# Fitting an antibody to a LysR family regulator

A surface that mixes greasy side chains with charged ones poses a chemical problem: a binder must cover the former without stranding the latter away from water or a partner. This site, on a LysR family transcriptional regulator from Burkholderia, spread such a mixture across helices, strands and loops.

Target sequence: MNLLEAMRVFVAVVEHGGLSGAASELKLDEAQVSDRIDCLERYLGCRLLQCRVHDVACTDAGVAFHVCCRRTLSAVEQAIDSAGAQAPDAHDTAHCTDFPPPGAARASSQRLSP

Starting antibody Fv: VH: QVQLQESGPGLVKPSETLSLTCTVSGFISRWDGFHWVRQAPGKGLEWLGVINSFGKTEYNTPFTSRLTISVDTSKNQFSLKLSSVTAADTAVYYCARSFGDALDHWGQGTLVTVSS VL: EIVLTQSPDFQSVTPKEKVTITCRASQSVRKNLHWYQQKPDQSPKLLIKHASILQSGIPSRFSGSGSGTDFTLTINSLEAEDAATYYCQQSYSTPWTFGQGTKLEIK

Computed backbone of the complex, before any changes:
Amino acid sequence: MNLLEAMRVFVAVVEHGGLSGAASELKLDEAQVSDRIDCLERYLGCRLLQCRVHDVACTDAGVAFHVCCRRTLSAVEQAIDSAGAQAPDAHDTAHCTDFPPPGAARASSQRLSP
Amino acid sequence: QVQLQESGPGLVKPSETLSLTCTVSGFISRWDGFHWVRQAPGKGLEWLGVINSFGKTEYNTPFTSRLTISVDTSKNQFSLKLSSVTAADTAVYYCARSFGDALDHWGQGTLVTVSS
Amino acid sequence: EIVLTQSPDFQSVTPKEKVTITCRASQSVRKNLHWYQQKPDQSPKLLIKHASILQSGIPSRFSGSGSGTDFTLTINSLEAEDAATYYCQQSYSTPWTFGQGTKLEIK
Repeated sequence: MNLLEAMRVFVAVVEHGGLSGAASELKLDEAQVSDRIDCLERYLGCRLLQCRVHDVACTDAGVAFHVCCRRTLSAVEQAIDSAGAQAPDAHDTAHCTDFPPPGAARASSQRLSP
Repeated sequence: QVQLQESGPGLVKPSETLSLTCTVSGFISRWDGFHWVRQAPGKGLEWLGVINSFGKTEYNTPFTSRLTISVDTSKNQFSLKLSSVTAADTAVYYCARSFGDALDHWGQGTLVTVSS
Repeated sequence: EIVLTQSPDFQSVTPKEKVTITCRASQSVRKNLHWYQQKPDQSPKLLIKHASILQSGIPSRFSGSGSGTDFTLTINSLEAEDAATYYCQQSYSTPWTFGQGTKLEIK
């Protein structure tokens, strides 16, 4: 599972309030969107979204994870920009098997495109 | 591929309970909603309610006291019961599925006539 | 309850002409509006979801547009097989509601 992609999919589902809007934004099928959410929740061991009868809402964990996802995605973009601007150290520290640290750039209302 | 098929009696007497079953073939996910929609002869479509695969329901306001939708996941079936029917309940009844928020699969429909 | 009002109620159309059907919502449904085609004695068929996303197997002469309260279904070059009743439907809030329908006939 690509964790960063799954986090982007989760954010899109939350902000659109459902699968269809997220699928359109990400240029994926709704089935691809739902599969990535299901995989993410299985990886985390908890539900992030409640399937209400007519829409999708965050659980308490989902609200918290959404904040973390926005911070993390912002931090990843800043790390990529910084690495492109400076020669990185030769240390092998870039293999992330765990959740990345949260980013600080959540105040912007602009959405990042993949 | 999802397919839906309605079954049940085509004739119901006034004041009795209309009972229909929809059989779903194909994969059912937690994202699916299962809906009942009806169409009186020569009239438009009327949404009756929805049930998800966990059994949670929501009904159209005029039907909250008469309508029950239920699901049996072991049989891939969901059902409609509409109590105290009158001639105004004569319609073609459709079952339909949503994945996301659109009704992308529909049964063929079954005509139910309420006649005294 | 969100009321959807379609226009026109009925239209008789010559083949190859462009047809436009409108759907107006009584309050914003954002993009949670869908279009269905129902031919006589058949079940409705989903044409367009989320205002503008054309469904697989639907001819490219169909398109949809709009957001908020005003939505349009367009058939660019009408074919005889397009004679049907067309419904808009919102899924923004329950109860889900349909427009009253627009019947298209071929001259």

All structures and outcomes here were computed, and none reflects a measured affinity. Numbering is sequential along each chain, and antibody residues are marked heavy or light.

## 1. Heavy positions 31 and 58

The first mutant combined two heavy-chain mutations, W to Q at position 31 and E to Y at position 58. The tryptophan had lain against target L19, S34, I37, C51 and V56 and hydrogen-bonded to D38. The glutamate had touched target V53 and hydrogen-bonded to H54.

By the model, this mutant was far less likely to bind. It had no reliable pose, and the two mutations' effects could not be separated.

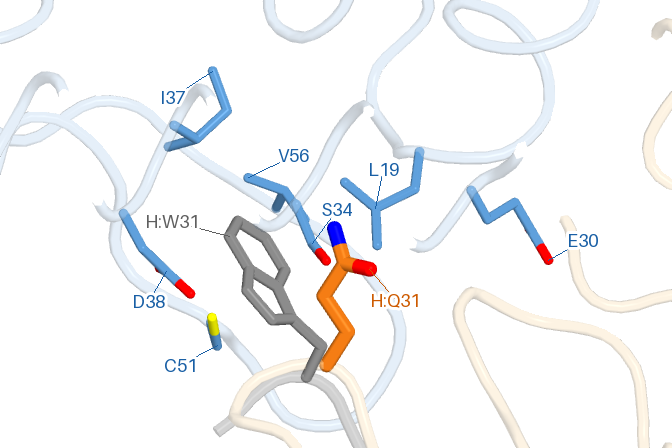
Heavy W31 (old side chain, gray) to Q (new, orange), overlaid on the earlier pose near target L19, I37 and D38 (blue). These views use one predicted model apiece and draw its polar contacts as dashes; the text counts only contacts that most of the models share.

## 2. Light position 50

In CDR-L2, H to R at position 50 replaced a light-chain residue resting against target S20. The predicted chance of binding was about unchanged, so histidine stayed. Arginine touched the same serine, apparently gaining nothing from its charge.

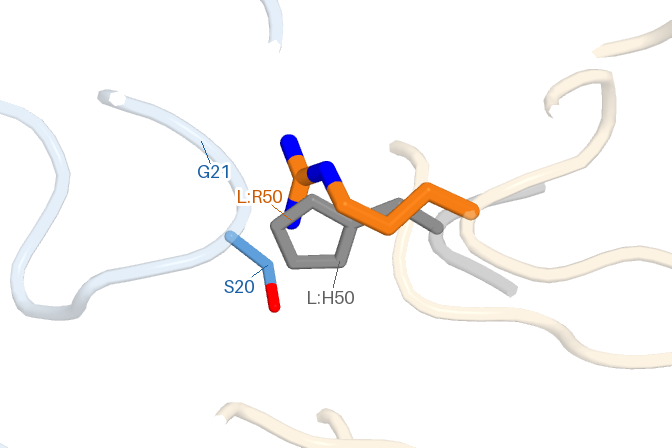
Light H50 to R, beside target S20 and G21.

## 3. Heavy position 58

E to W at position 58 altered the heavy-chain contact with target V53 and H54. The model judged binding less likely and could not place the antibody with confidence. A bulky ring may fit poorly beside this target loop.

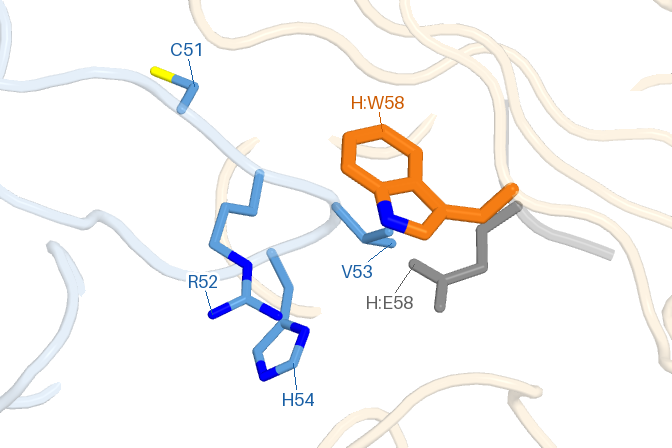
Heavy E58 to W, with target C51 through H54.

## 4. Heavy position 31

W to T at position 31 exchanged the heavy-chain ring lying between the target's helical L19 and I37 and its strand residues C51 and V56. Predicted binding became far less likely, with no dependable pose. Threonine was probably too small to span that hydrophobic patch.

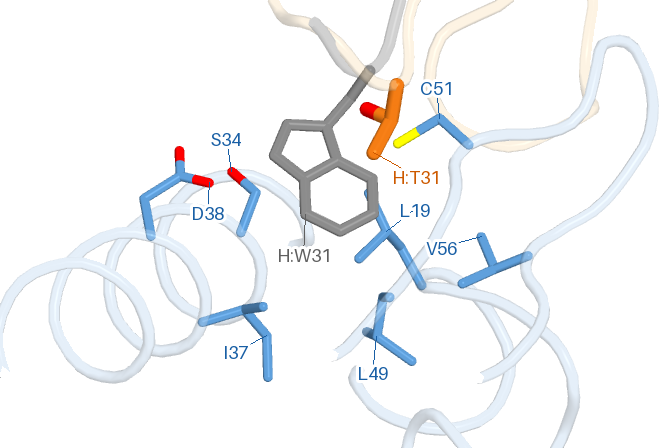
Heavy W31 to T, overlaid on the earlier pose near target L19, I37 and V56.

## 5. Heavy position 58

E to A at position 58 trimmed the heavy-chain glutamate that reached target V53 and H54. The model found the mutant about as likely to bind, and it was not kept. Alanine still touched target V53 but lost the hydrogen bond to H54, suggesting that glutamate's bond brought little net benefit.

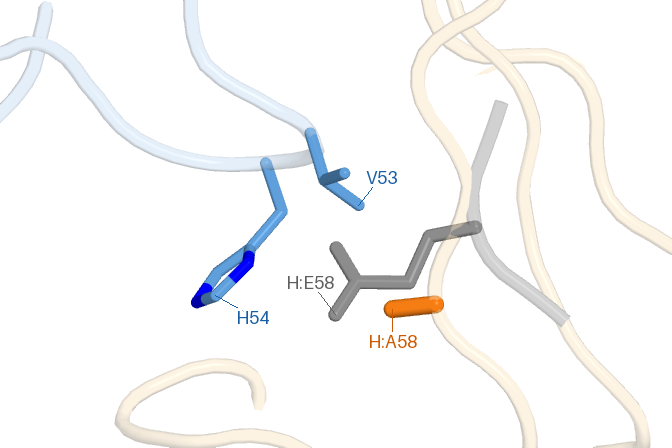
Heavy E58 to A, beside target V53 and H54.

## 6. Heavy position 101

In CDR-H3, D to H at position 101 replaced a heavy-chain acid that hydrogen-bonded to target S20 but sat near the similarly charged E30. Binding was far less likely, according to the model. No trustworthy pose emerged, though aspartate's bond may have been worth more than any relief from repulsion.

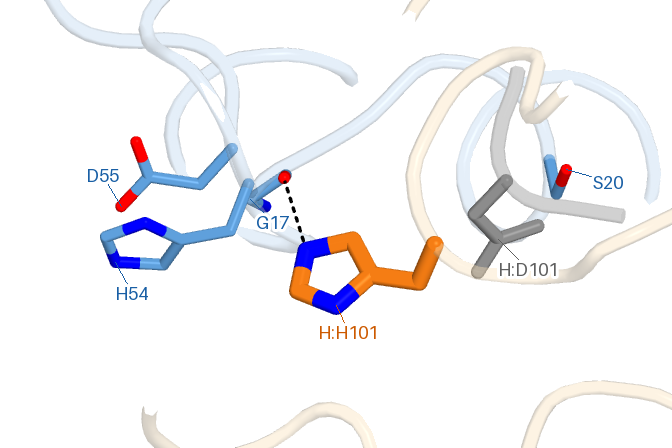
Heavy D101 to H, with target S20, H54 and D55.

## 7. Heavy positions 56 and 99

This mutant paired K to E at position 56 with F to L at position 99. Heavy K56 had only grazed target V53, while heavy F99 had leaned on target L19, E30 and A31. The model rated it far more likely to bind, making it the best design so far.

Heavy E56 hydrogen-bonded to the backbone of target V53, and heavy L99 kept the ring's partners, although heavy N52 lost its bond to the backbone of target C51. The new bond, a better fit for leucine, or both may have helped.

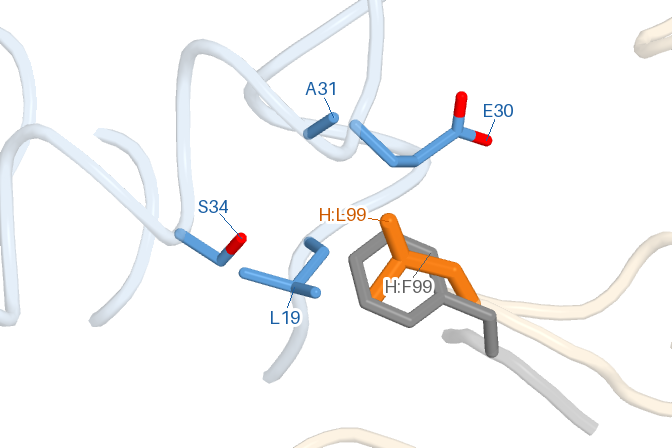
Heavy F99 to L, against target L19, E30 and A31.

## 8. Heavy position 53

On that background came S to I at position 53, where the heavy-chain serine had no lasting target contact. This mutant was more likely to bind in the model and was carried forward. Isoleucine had no lasting contact either, so the contacts did not explain the gain.

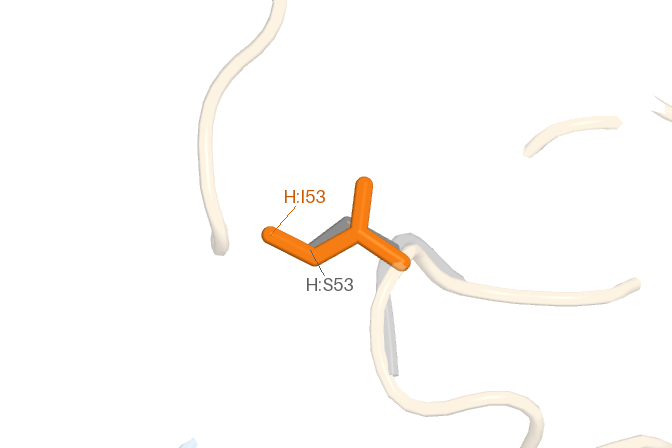
Heavy S53 to I, with no target residue near enough to draw.

## 9. Heavy positions 30 and 56

R to T at position 30 accompanied E to D at position 56. Heavy R30 had formed salt bridges with target D38 and E41, bonded to the L49 backbone, and touched C51 and the positively charged R47. Heavy E56 had bonded to the backbone of target V53.

The modelled likelihood of binding fell sharply. Both shorter side chains merely brushed the target, while heavy N52 regained its bond to target C51. Lost charge or lost reach could each have contributed.

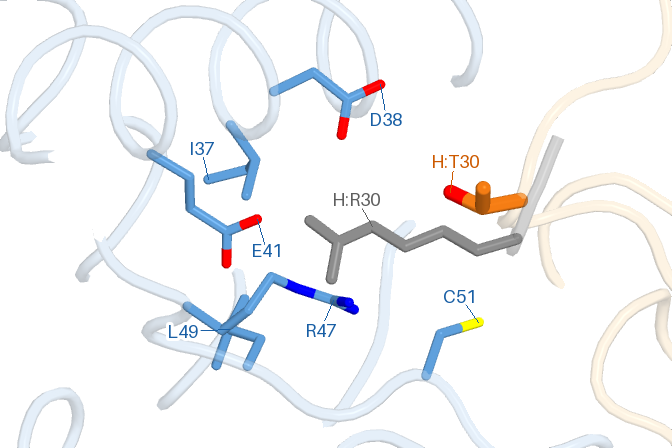
Heavy R30 to T, near target D38, E41 and C51.

## 10. Heavy position 100

G to F at position 100 added a ring where the heavy chain had skimmed target L19, S20 and E30. The prediction made binding far less likely and left the pose uncertain. Perhaps there was no room, or the loop needed a backbone shape that favors glycine.

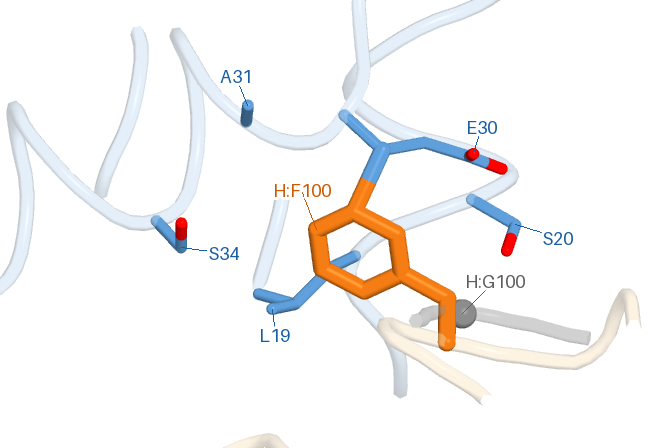
Heavy G100 to F, near target L19, S20 and E30.

## 11. Heavy positions 99 and 101

L to F at position 99 came with D to N at position 101. Heavy L99 had contacted target L19, E30 and A31, and heavy D101 had used both backbone and side chain to bond to target S20. The pair was less likely to bind, by the model.

Phenylalanine added contact with target S34, but asparagine left S20 and only grazed H54. Heavy E56 and light H50 also lost their hydrogen bonds to the target. These polar losses plausibly outweighed the extra packing, though neither mutation was isolated.

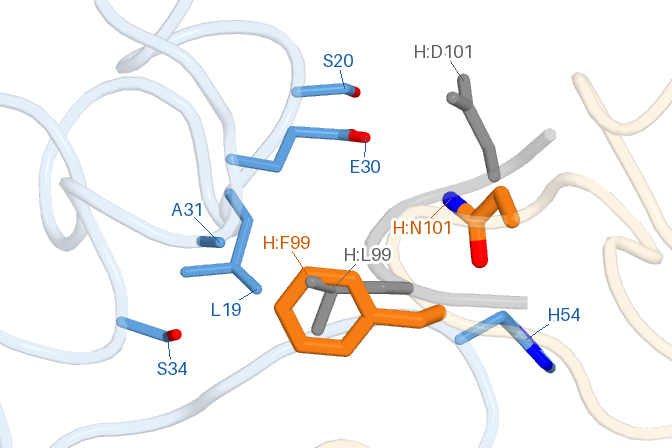
Heavy L99 to F and D101 to N, with target L19, S20, E30 and H54.

## 12. Heavy positions 52 and 101

Next were N to K at position 52 and D to Y at position 101. Heavy N52 had lightly touched target C51, R52 and V53, while heavy D101 held target S20. The model considered this mutant far less likely to bind.

Lysine settled against target V53, and heavy E58 bonded to target H54. However, tyrosine lost the bonds to target S20, and heavy L99 came off target L19. CDR-H3 may have shifted, but either mutation could have been responsible.

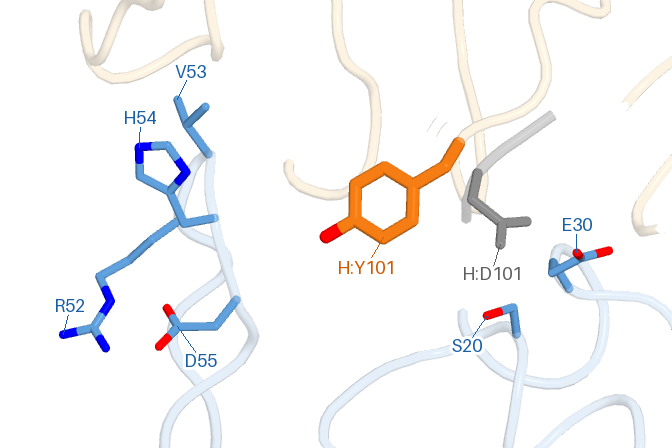
Heavy D101 to Y, with target S20 and R52 through D55.

## 13. Heavy position 30

R to K at position 30 swapped one positive side chain for another where the heavy chain met target D38, E41 and L49. Computed binding became far less likely. Lysine retained target E41 and C51 but lost the D38 salt bridge and the L49 backbone bond, and heavy D101 lost its backbone bond to target S20. Arginine's broad, forked tip probably served more partners than a single amine could.

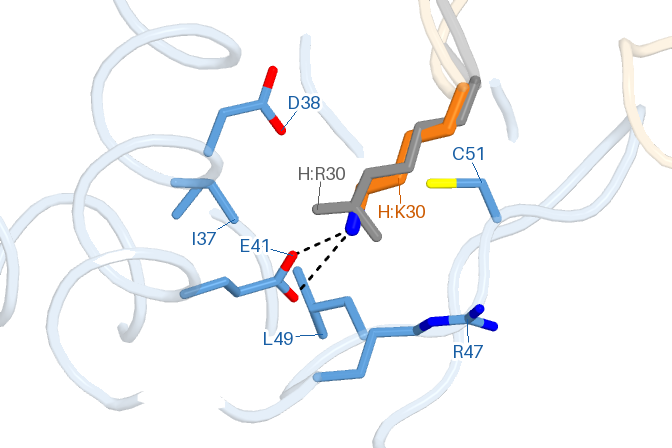
Heavy R30 to K, facing target D38, E41 and L49.

## 14. Heavy position 58

E to D at position 58 shortened a heavy-chain acid that by now only brushed target V53 and H54. The model found binding more likely, and this became the best design so far. Aspartate both rested against target H54 and hydrogen-bonded to it. Its shorter, less flexible side chain may have positioned the carboxylate better.

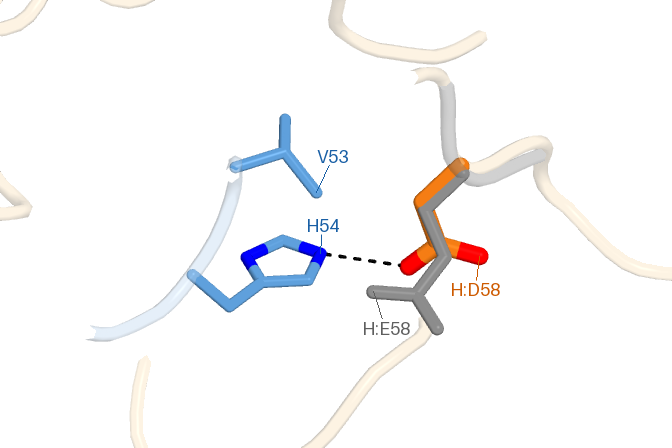
Heavy E58 to D, beside target V53 and H54.

## 15. Heavy position 30

R to Q at position 30 put a neutral amide where the heavy chain had salt-bridged to target D38 and E41. The mutant was predicted to be far less likely to bind. Glutamine hydrogen-bonded to both acids, but the bond to target L49 disappeared, as did that between heavy E56 and target V53. Neutral hydrogen bonds seemed a poor substitute for charge pairing.

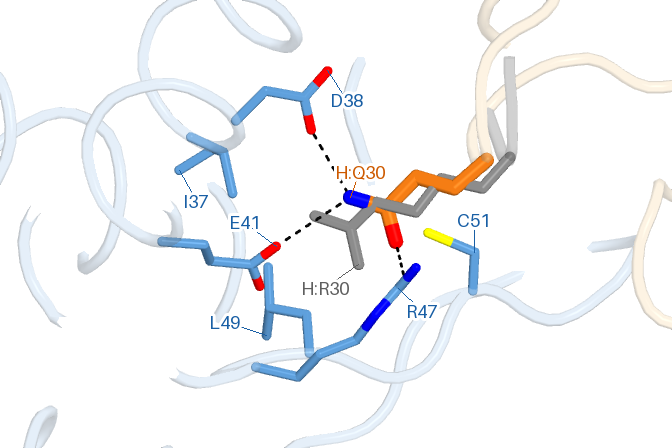
Heavy R30 to Q, facing target D38 and E41.

## 16. Heavy position 33 and light position 94

This mutant joined heavy G to D at position 33 with light T to G at position 94. The heavy-chain glycine had made no steady contact, and the light-chain threonine had just reached target H54. Binding came out less likely in the model.

Heavy D33 grazed target V53, and light G94 grazed target H54. Heavy W31 traded packing against target D38 for L49. The new acid may have disturbed CDR-H1, or glycine may have loosened CDR-L3.

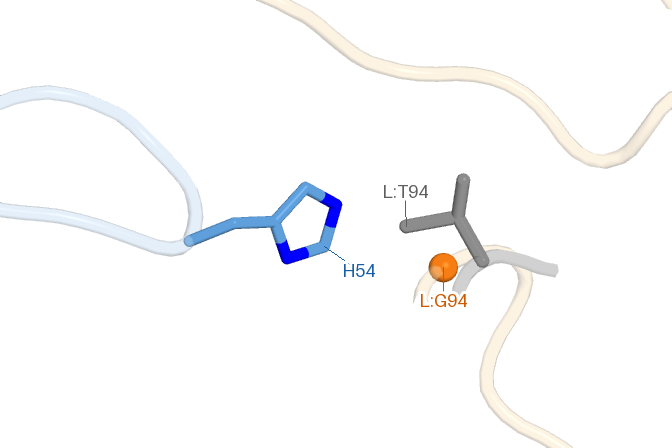
Light T94 to G, near target H54.

## 17. Heavy position 31

W to Y at position 31 placed a smaller aromatic ring where the heavy chain covered the hydrophobic patch and bonded to target D38. By the model, the mutant was less likely to bind. Tyrosine kept target L19, S34, C51 and V56 but lost I37 and D38, while heavy F54 gained contact with target C51. It apparently filled only part of tryptophan's role.

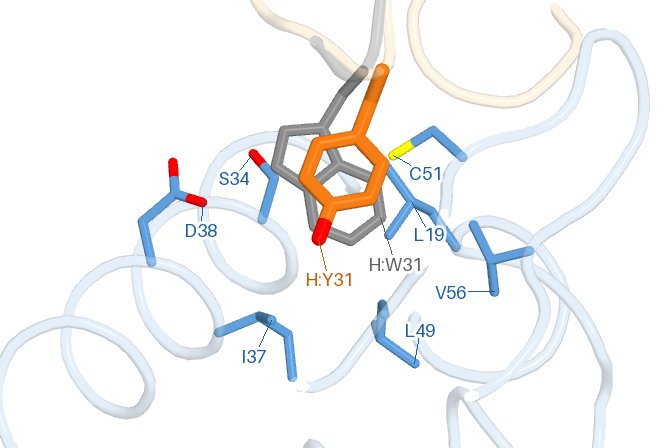
Heavy W31 to Y, among target L19, I37, D38 and V56.

## What the predictions favored

The best design overall carried four heavy-chain mutations: S to I at position 53, K to E at position 56, E to D at position 58 and F to L at position 99. The model rated it far more likely to bind than the start and was confident in its interface.

Final sequence: VH: QVQLQESGPGLVKPSETLSLTCTVSGFISRWDGFHWVRQAPGKGLEWLGVINIFGETDYNTPFTSRLTISVDTSKNQFSLKLSSVTAADTAVYYCARSLGDALDHWGQGTLVTVSS VL: EIVLTQSPDFQSVTPKEKVTITCRASQSVRKNLHWYQQKPDQSPKLLIKHASILQSGIPSRFSGSGSGTDFTLTINSLEAEDAATYYCQQSYSTPWTFGQGTKLEIK

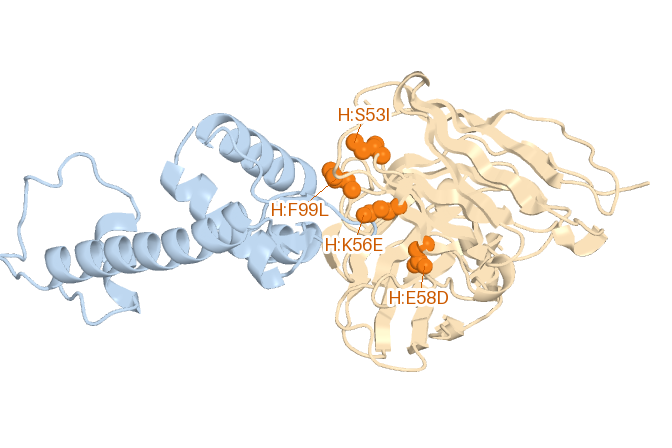
The final complex, with the target pale blue, the antibody pale orange and the changed side chains as orange spheres.

The predictions favored two anchors in CDR-H1: heavy R30 to pair with target D38 and E41, and heavy W31 to cover the hydrophobic patch while bonding to target D38. Even lysine and tyrosine, their respective close relatives, fell short.

Along the target's V53 and H54 loop, they favored a short acid at heavy 58 and glutamate at heavy 56, although the latter's gain came jointly with heavy L99. Heavy I53 helped without an evident contact. In CDR-H3, the preferred arrangement set heavy L99 against target L19, kept heavy G100 small, and bonded heavy D101 to target S20. Light K49 paired with target E30 but was never varied, and light 50 accepted histidine or arginine.

The changes to avoid, by the model, were shrinking either anchor, placing large rings at heavy 58 or 100, and replacing heavy D101 merely because it sat near another acid.